The U-box domain-containing protein from Mesangiospermae posed a problem of mixed chemistry. Its mostly helical binding surface carried leucine, isoleucine and methionine side chains among acidic and basic ones, so a binder had to cover nonpolar patches while leaving nearby charges either solvated or paired.

Target sequence: MEAGIVTALLEILNNKKLGMVDEALSIFLLLASHPSCRSEVGTTSFVEIIVQIIKEGTPKNKECALSVLLELGLNNNSLMVHALGFGLHEHLSDIAKTGTSRAQRKANSLIQLSRKCS

Starting minibinder, 91 residues: SFAKIARIFNRYMRKLLKLKQAGLLGDIDKVMIVVKKDLNDLIKNEKDPMAKQLLKNSLIIHEDVAKILKKVPVPDDVIQIIDEQAALDNN

In silico complex, binder last:
């Protein structure tokens, strides 16, 4: 267990004034992309922050947050249900229509995944 | 002070990720020797408790990322973020 890394990253993400959000999200994506690390990052607090970034983040932060959620949600239906409870679906629909090409693709993948979890 | 800590964190983290992308795993170990010394010196000398905790958190993150990078590939999306952030920092 890489003890404390998730707590340390969450503290950074909760203080967005530090200017470290891009790098912190990239590290979360690294963790979410690998099975040995993935189970440690999928907490309710993390999911809420990720959905908030999808809602209000910069276009690049939104793309990265979508990637993180997609990686975690492929193997965790409970995580997807929690994300939907934070209002994810409306934001995915908006991004699928008006986002960057990469963001649209990721939003559509998440929409399909969320239908499987319903 | 916090801005300086953030720049140090971002610079070293990008360096570790780029070394992995280049397949230079031995260089990751060499950089981590420098990162650990630098961050421990900053922690020792930092008097503001909040800045000190941020430095301690930064050290934890760098140590764990260096271990993870030896085991796993870096996703393409992470590489893209690193490349775009490096361009912004050079302005």
């Amino acid at each position: 267990m890489e003890a404390g890394i998730v707590t340390a990253l969450l503290e950074i993400l909760n203080n967005k004034k530090l200017g470290m959000v891009d790098e912190a999200l990239s590290i979360f994506l690294l963790l979410a992309s690998h099975p040995s690390c993935r189970s440690e990052v999928g907490t309710t607090s993390f999911v809420e922050i990720i959905v908030q970034i999808i809602k209000e983040g910069t276009p690049k932060n939104k793309e990265c947050a979508l990637s993180v959620l997609l990686e975690l949600g492929l193997n965790n239906n409970s995580l997807m249900v929690h994300a939907l409870g934070f209002g994810l679906h409306e934001h995915l629909s908006d991004i699928a229509k008006t986002g960057t090409s990469r963001a649209q693709r990721k939003a559509n993948s998440l929409i399909q995944l969320s239908r499987k979890c319903s | 002070s916090f801005a300086k800590i953030a720049r140090i964190f971002n610079r070293y983290m990008r360096k570790l990720l780029k070394l992995k992308q280049a397949g230079l795993l031995g260089d990751i170990d060499k950089v981590m020797i420098v990162v650990k010394k630098d961050l421990n010196d900053l922690i020792k000398n930092e008097k503001d408790p909040m800045a000190k905790q941020l430095l301690k958190n930064s050290l934890i993150i760098h140590e764990d990322v260096a271990k993870i990078l030896k085991k796993v590939p870096v996703p393409d999306d992470v590489i893209q973020i690193i490349d775009e952030q490096a361009a912004l920092d050079n302005n």

All structures and effects described here came from a model's assessment of the interface, not from measurement. Each mutant was made from, and compared with, the best design up to that point, called the reference. Residues belong to the binder unless identified as the target's.

## I81F in helix 4

I81F strengthened predicted binding, and the mutant became the reference. Isoleucine had rested against target S26 and C64, whereas phenylalanine lay against target L29, E63 and C64. Elsewhere, Q85 met target D22, while I68 left target L30 and D77 lost its hydrogen bond to target S67. The broader ring probably covered this partly nonpolar surface well enough to outweigh those losses.

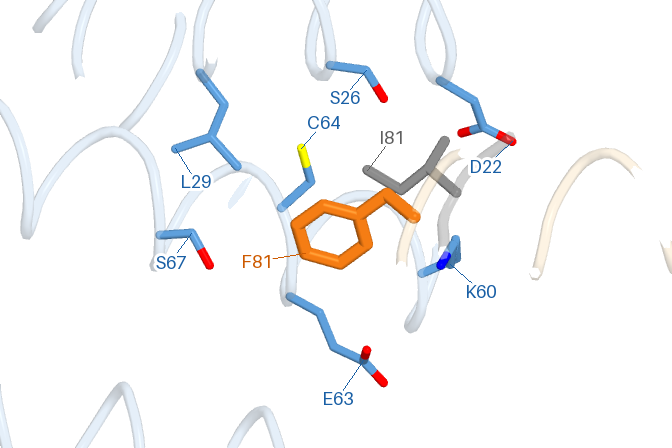
I81F, with the old side chain in gray, the new one in orange and target residues, including S26, L29, E63 and C64, in blue. These views use one predicted model apiece and draw its polar contacts as dashes; the text goes by what most predictions agree on, which may be fewer bonds.

## Q53Y in helix 3

The Q53Y mutant was less likely to bind, by the model, and was set aside. Tyrosine leaned on target E11, which glutamine had only grazed, but L54 parted from target I12 and M20, and F9 from target I27. A contact at the polar rim apparently made a poor exchange for hydrophobic packing.

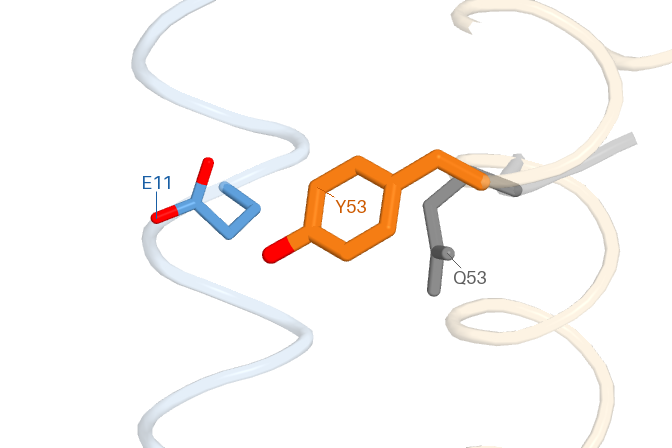
Q53Y beside target E11.

## M50K in helix 3

M50K left predicted binding about the same, and the reference stood. Neither methionine nor lysine held a persistent contact with the target, which may be why the added positive charge mattered so little.

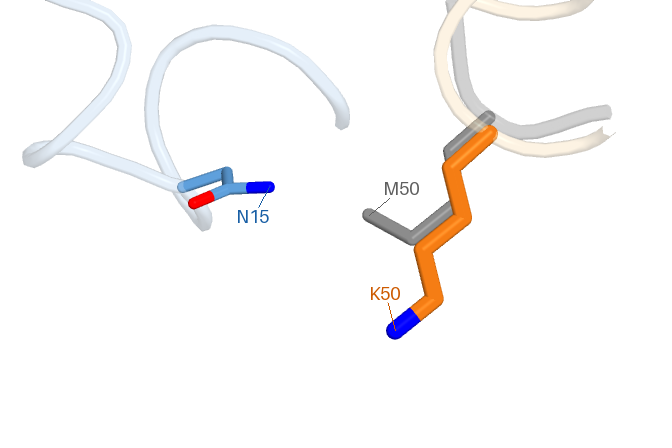
M50K with target N15.

## A6R in helix 1

With A6R the modelled interaction became far stronger, and the mutation joined I81F in the reference. Alanine had touched only target M20; arginine kept that contact and extended to target E23. R14 gave up its salt bridge to that glutamate, and Q85 left target D22 to hydrogen-bond with it. V65 and L69 settled against target L30, although F9 lost target I27. Arginine plausibly suited the site by laying its aliphatic stem along the methionine while bringing positive charge toward the acid.

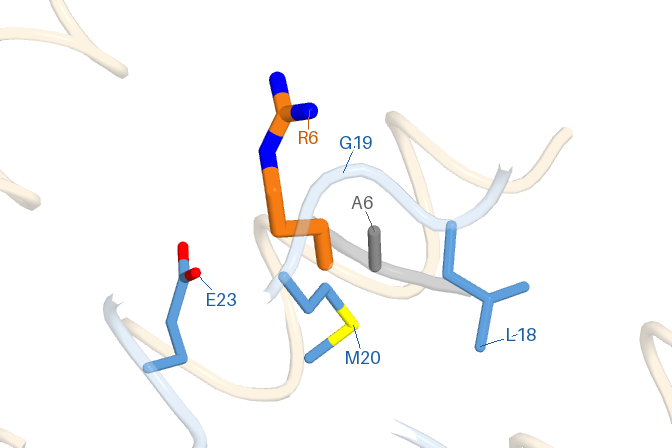
A6R among target L18, G19, M20 and E23.

## N57D in helix 3

N57D made no appreciable difference to predicted binding and was not kept. Asparagine had touched target A8 and hydrogen-bonded to target E11. Aspartate lay against target A8, E11 and I12, but replaced the hydrogen bond with a close approach of negative charges. The extra packing, and a backbone hydrogen bond gained between P73 and target H34, may have offset the repulsion.

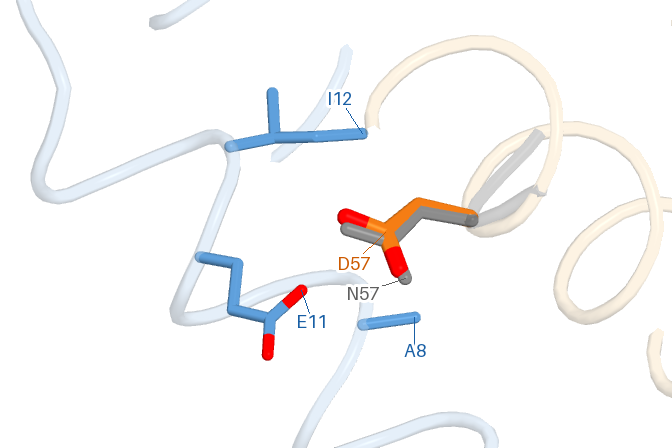
N57D with target A8, E11 and I12.

## R6F in helix 1

Predicted binding was far weaker after R6F, so arginine stayed. The ring covered target L18, G19 and M20 but no longer reached target E23. The hydrogen bond from Q85 to that glutamate also disappeared, as did the contacts of V65 and L69 with target L30. Since both alanine and phenylalanine fared much worse than arginine, the position seemed to call for reach and positive charge more than nonpolar bulk.

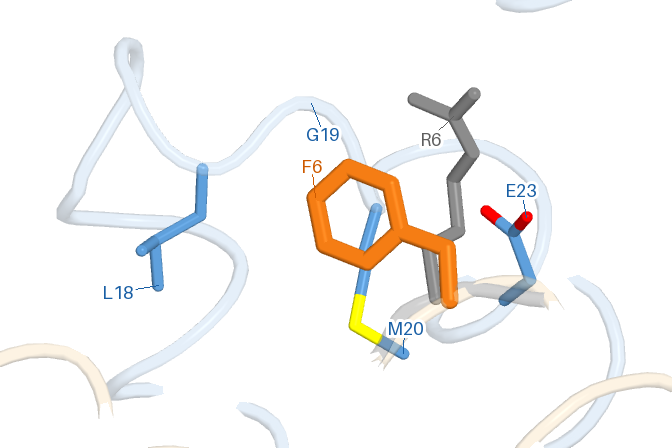
R6F among target L18, G19, M20 and E23.

## V78K in helix 4

V78K weakened the modelled interaction and was dropped. Valine had sat against target L29 and L30; lysine instead touched target S33 and formed a salt bridge with target E71. Despite some gains elsewhere, L69 lost target L30, Q80 lost target R102, and the salt bridge from D77 to target K106 broke. The new ion pair apparently could not repay the loss of an existing one and of cover for the leucines.

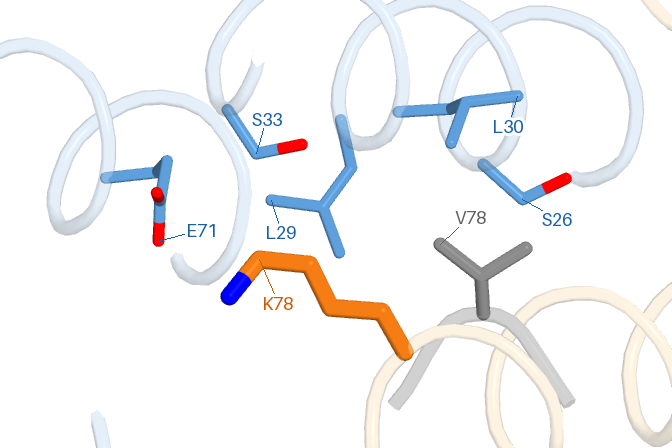
V78K with target S26, L29, L30, S33 and E71.

## V72G in the loop

By the model, V72G was about as likely to bind as the reference, which kept its valine. Removing the side chain reduced the contact with target H34 to a glancing one. Meanwhile I68 and V74 reached target L30 and I61 reached target I27, which may have compensated.

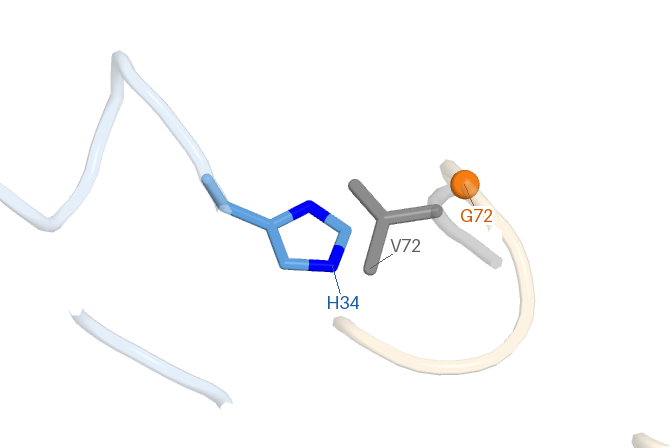
V72G beside target H34.

## I61M in helix 3

I61M gave weaker predicted binding, and isoleucine was retained. It had nestled against target I5, A8 and L9, whereas methionine traded target I5 for target I27. Other contacts shifted in both directions: P73 engaged target H34, for example, but L69 left target L30 and F81 left target K60. As both residues are hydrophobic, the difference probably lay in shape, with the branched side chain fitting better than the flexible one.

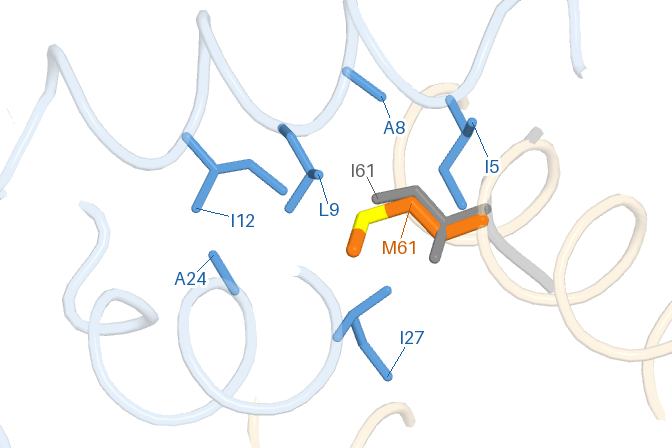
I61M among target I5, A8, L9, I12, A24 and I27.

## D64R in helix 3

The charge reversal D64R left the modelled interaction essentially unchanged and was not carried forward. Arginine preserved the contact with target I5 and added a salt bridge to target E40. Among the accompanying shifts, R6 lost target E23 and L54 lost target M20. These losses may have cancelled the benefit, which is often small for an ion pair competing with water.

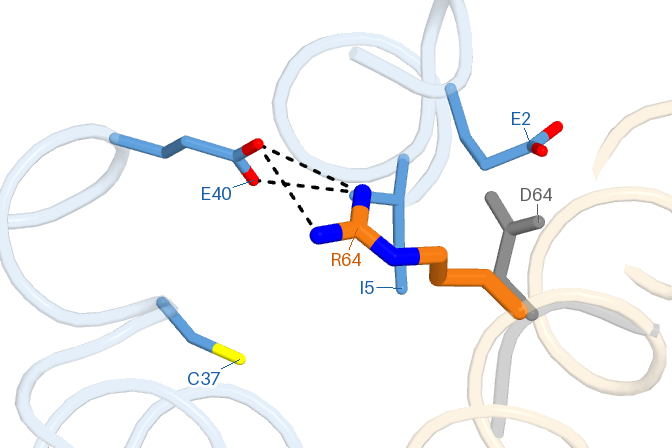
D64R with target E2, I5, C37 and E40.

## Q53E in helix 3

Q53E had little effect on predicted binding, and glutamine remained. Its faint contact with target E11 gave way to a close approach of two carboxylates, and V65 lost target L30. Water may have screened the repulsion at this peripheral position, where glutamate, unlike tyrosine, spared the packing of L54.

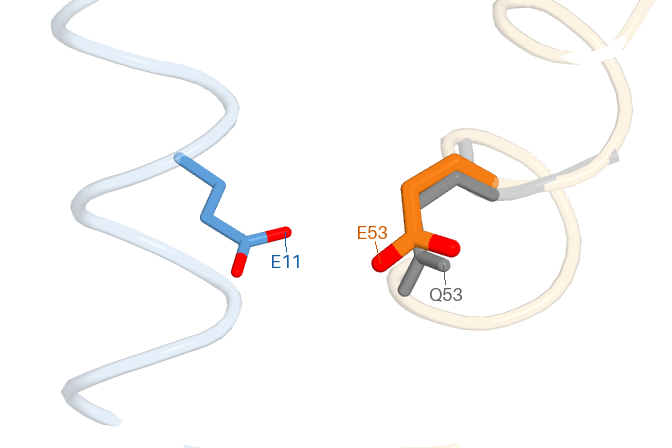
Q53E beside target E11.

## I82F in helix 4

I82F made the design more likely to bind, by the model, and entered the reference alongside A6R/I81F. Isoleucine had scarcely reached target S26, while phenylalanine rested on target I27. R6 now formed a salt bridge with target E23, which lost its hydrogen bond from Q85. P75 met target L30, F81 exchanged target L29 for target D22, and E84 was no longer close to the like charge of target E63. The larger side chain probably filled unused space over the hydrophobic patch, although the surrounding adjustments may also have helped.

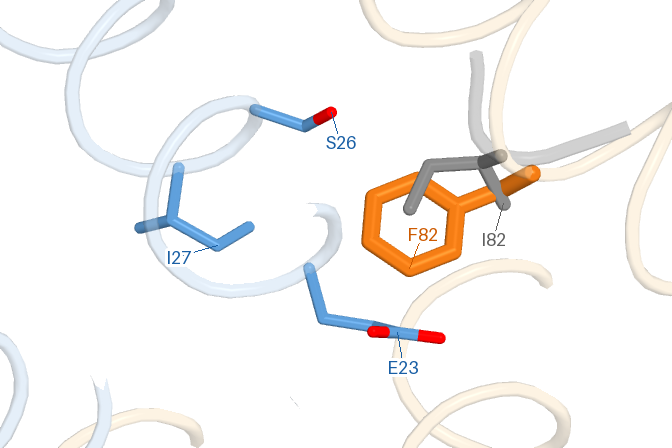
I82F with target E23, S26 and I27.

## P73L in the loop

Predicted binding held roughly steady with P73L, which was not adopted. Proline had lain against target H34 and hydrogen-bonded to it through the backbone; leucine only brushed target L30 and S33. The contacts did not explain why this loss was tolerated.

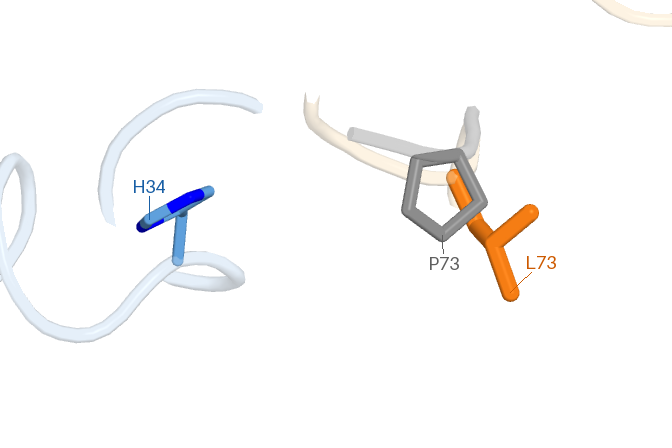
P73L beside target H34.

## V74A in the loop

V74A neither strengthened nor weakened the modelled interaction noticeably, so valine stayed. It had made no lasting contact in the reference, and alanine merely skimmed target L30, while P75 gained target S33. This side chain seemed to contribute little.

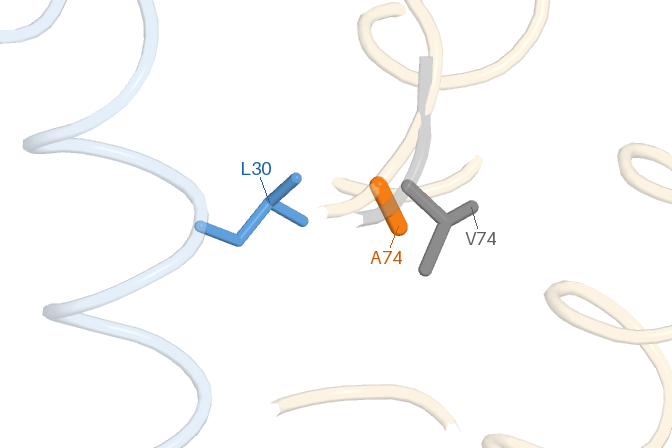
V74A beside target L30.

## V65F in helix 3

The V65F mutant roughly matched the reference in predicted binding and did not replace it. Both side chains lay against target L30. With the ring present, L69 lost that leucine and F9 gained target I27, suggesting that the extra bulk only redistributed the packing.

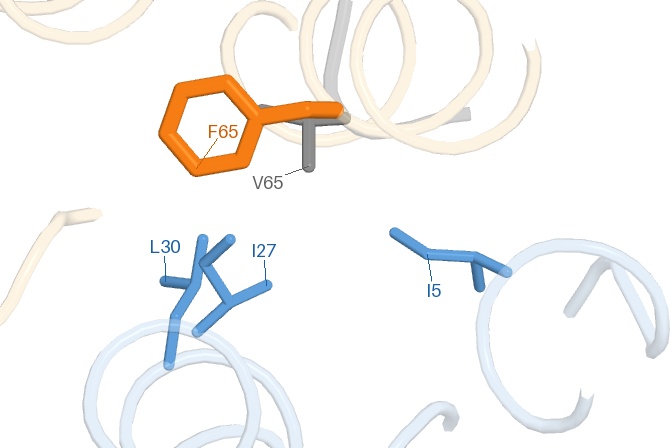
V65F with target I5, I27 and L30.

## V72G in the presence of F82

Repeated on the reference containing F82, V72G again left predicted binding much as it was and was not kept. The contact with target H34 faded as before, while I68 reached target L30 and H34, and V74 reached target L30. Neighbouring residues appeared able to stand in for the missing side chain.

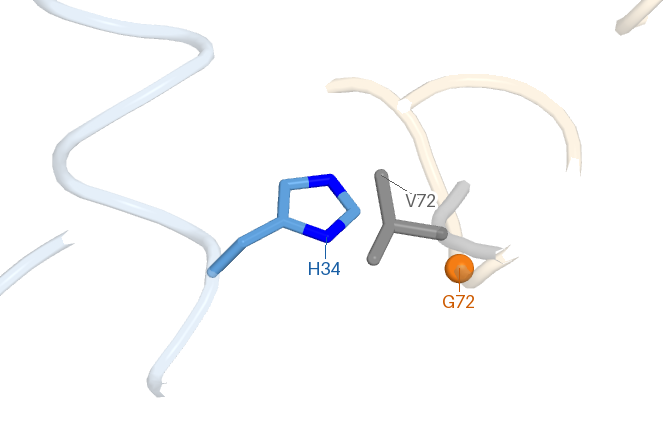
V72G with target H34.

## The final design and the site's preferences

The best design was A6R/I81F/I82F, with far stronger predicted binding than the start and a confidently modelled interface.

Final sequence: SFAKIRRIFNRYMRKLLKLKQAGLLGDIDKVMIVVKKDLNDLIKNEKDPMAKQLLKNSLIIHEDVAKILKKVPVPDDVIQFFDEQAALDNN

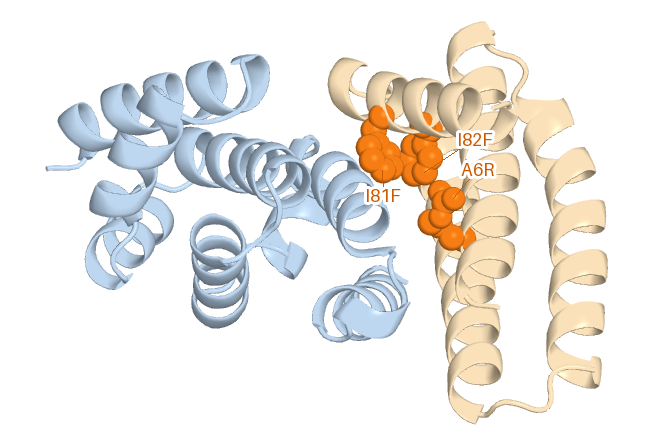
The final complex, with the target in pale blue, the binder in pale orange and the side chains of A6R/I81F/I82F as orange spheres.

The predictions favored broad hydrophobic cover. F2, F9, M50 and L54 gathered around target L18 and M20, branched I61 fitted against target I5, A8 and L9, and V65, L69, P75 and V78 surrounded target L30. Phenylalanine was preferred to isoleucine at position 82, where it joined M13 on target I27, and at position 81, where it finally lay among target D22, E23, S26 and K60.

Around this core, the strongest predicted preference was for a long, positive side chain at position 6, spanning target M20 and E23. N10 and N57 hydrogen-bonded to target E23 and E11, respectively, while acidic D77 paired with target K106, and E84 with target K60 and R102. Positions 50, 57, 64, 65 and 72 to 74 tolerated the mutations tried without benefiting from them. The model disfavored phenylalanine or alanine at 6, tyrosine at 53, methionine at 61 and lysine at 78, and it gave no reward for a salt bridge at 64 or 78 that came at the expense of existing packing.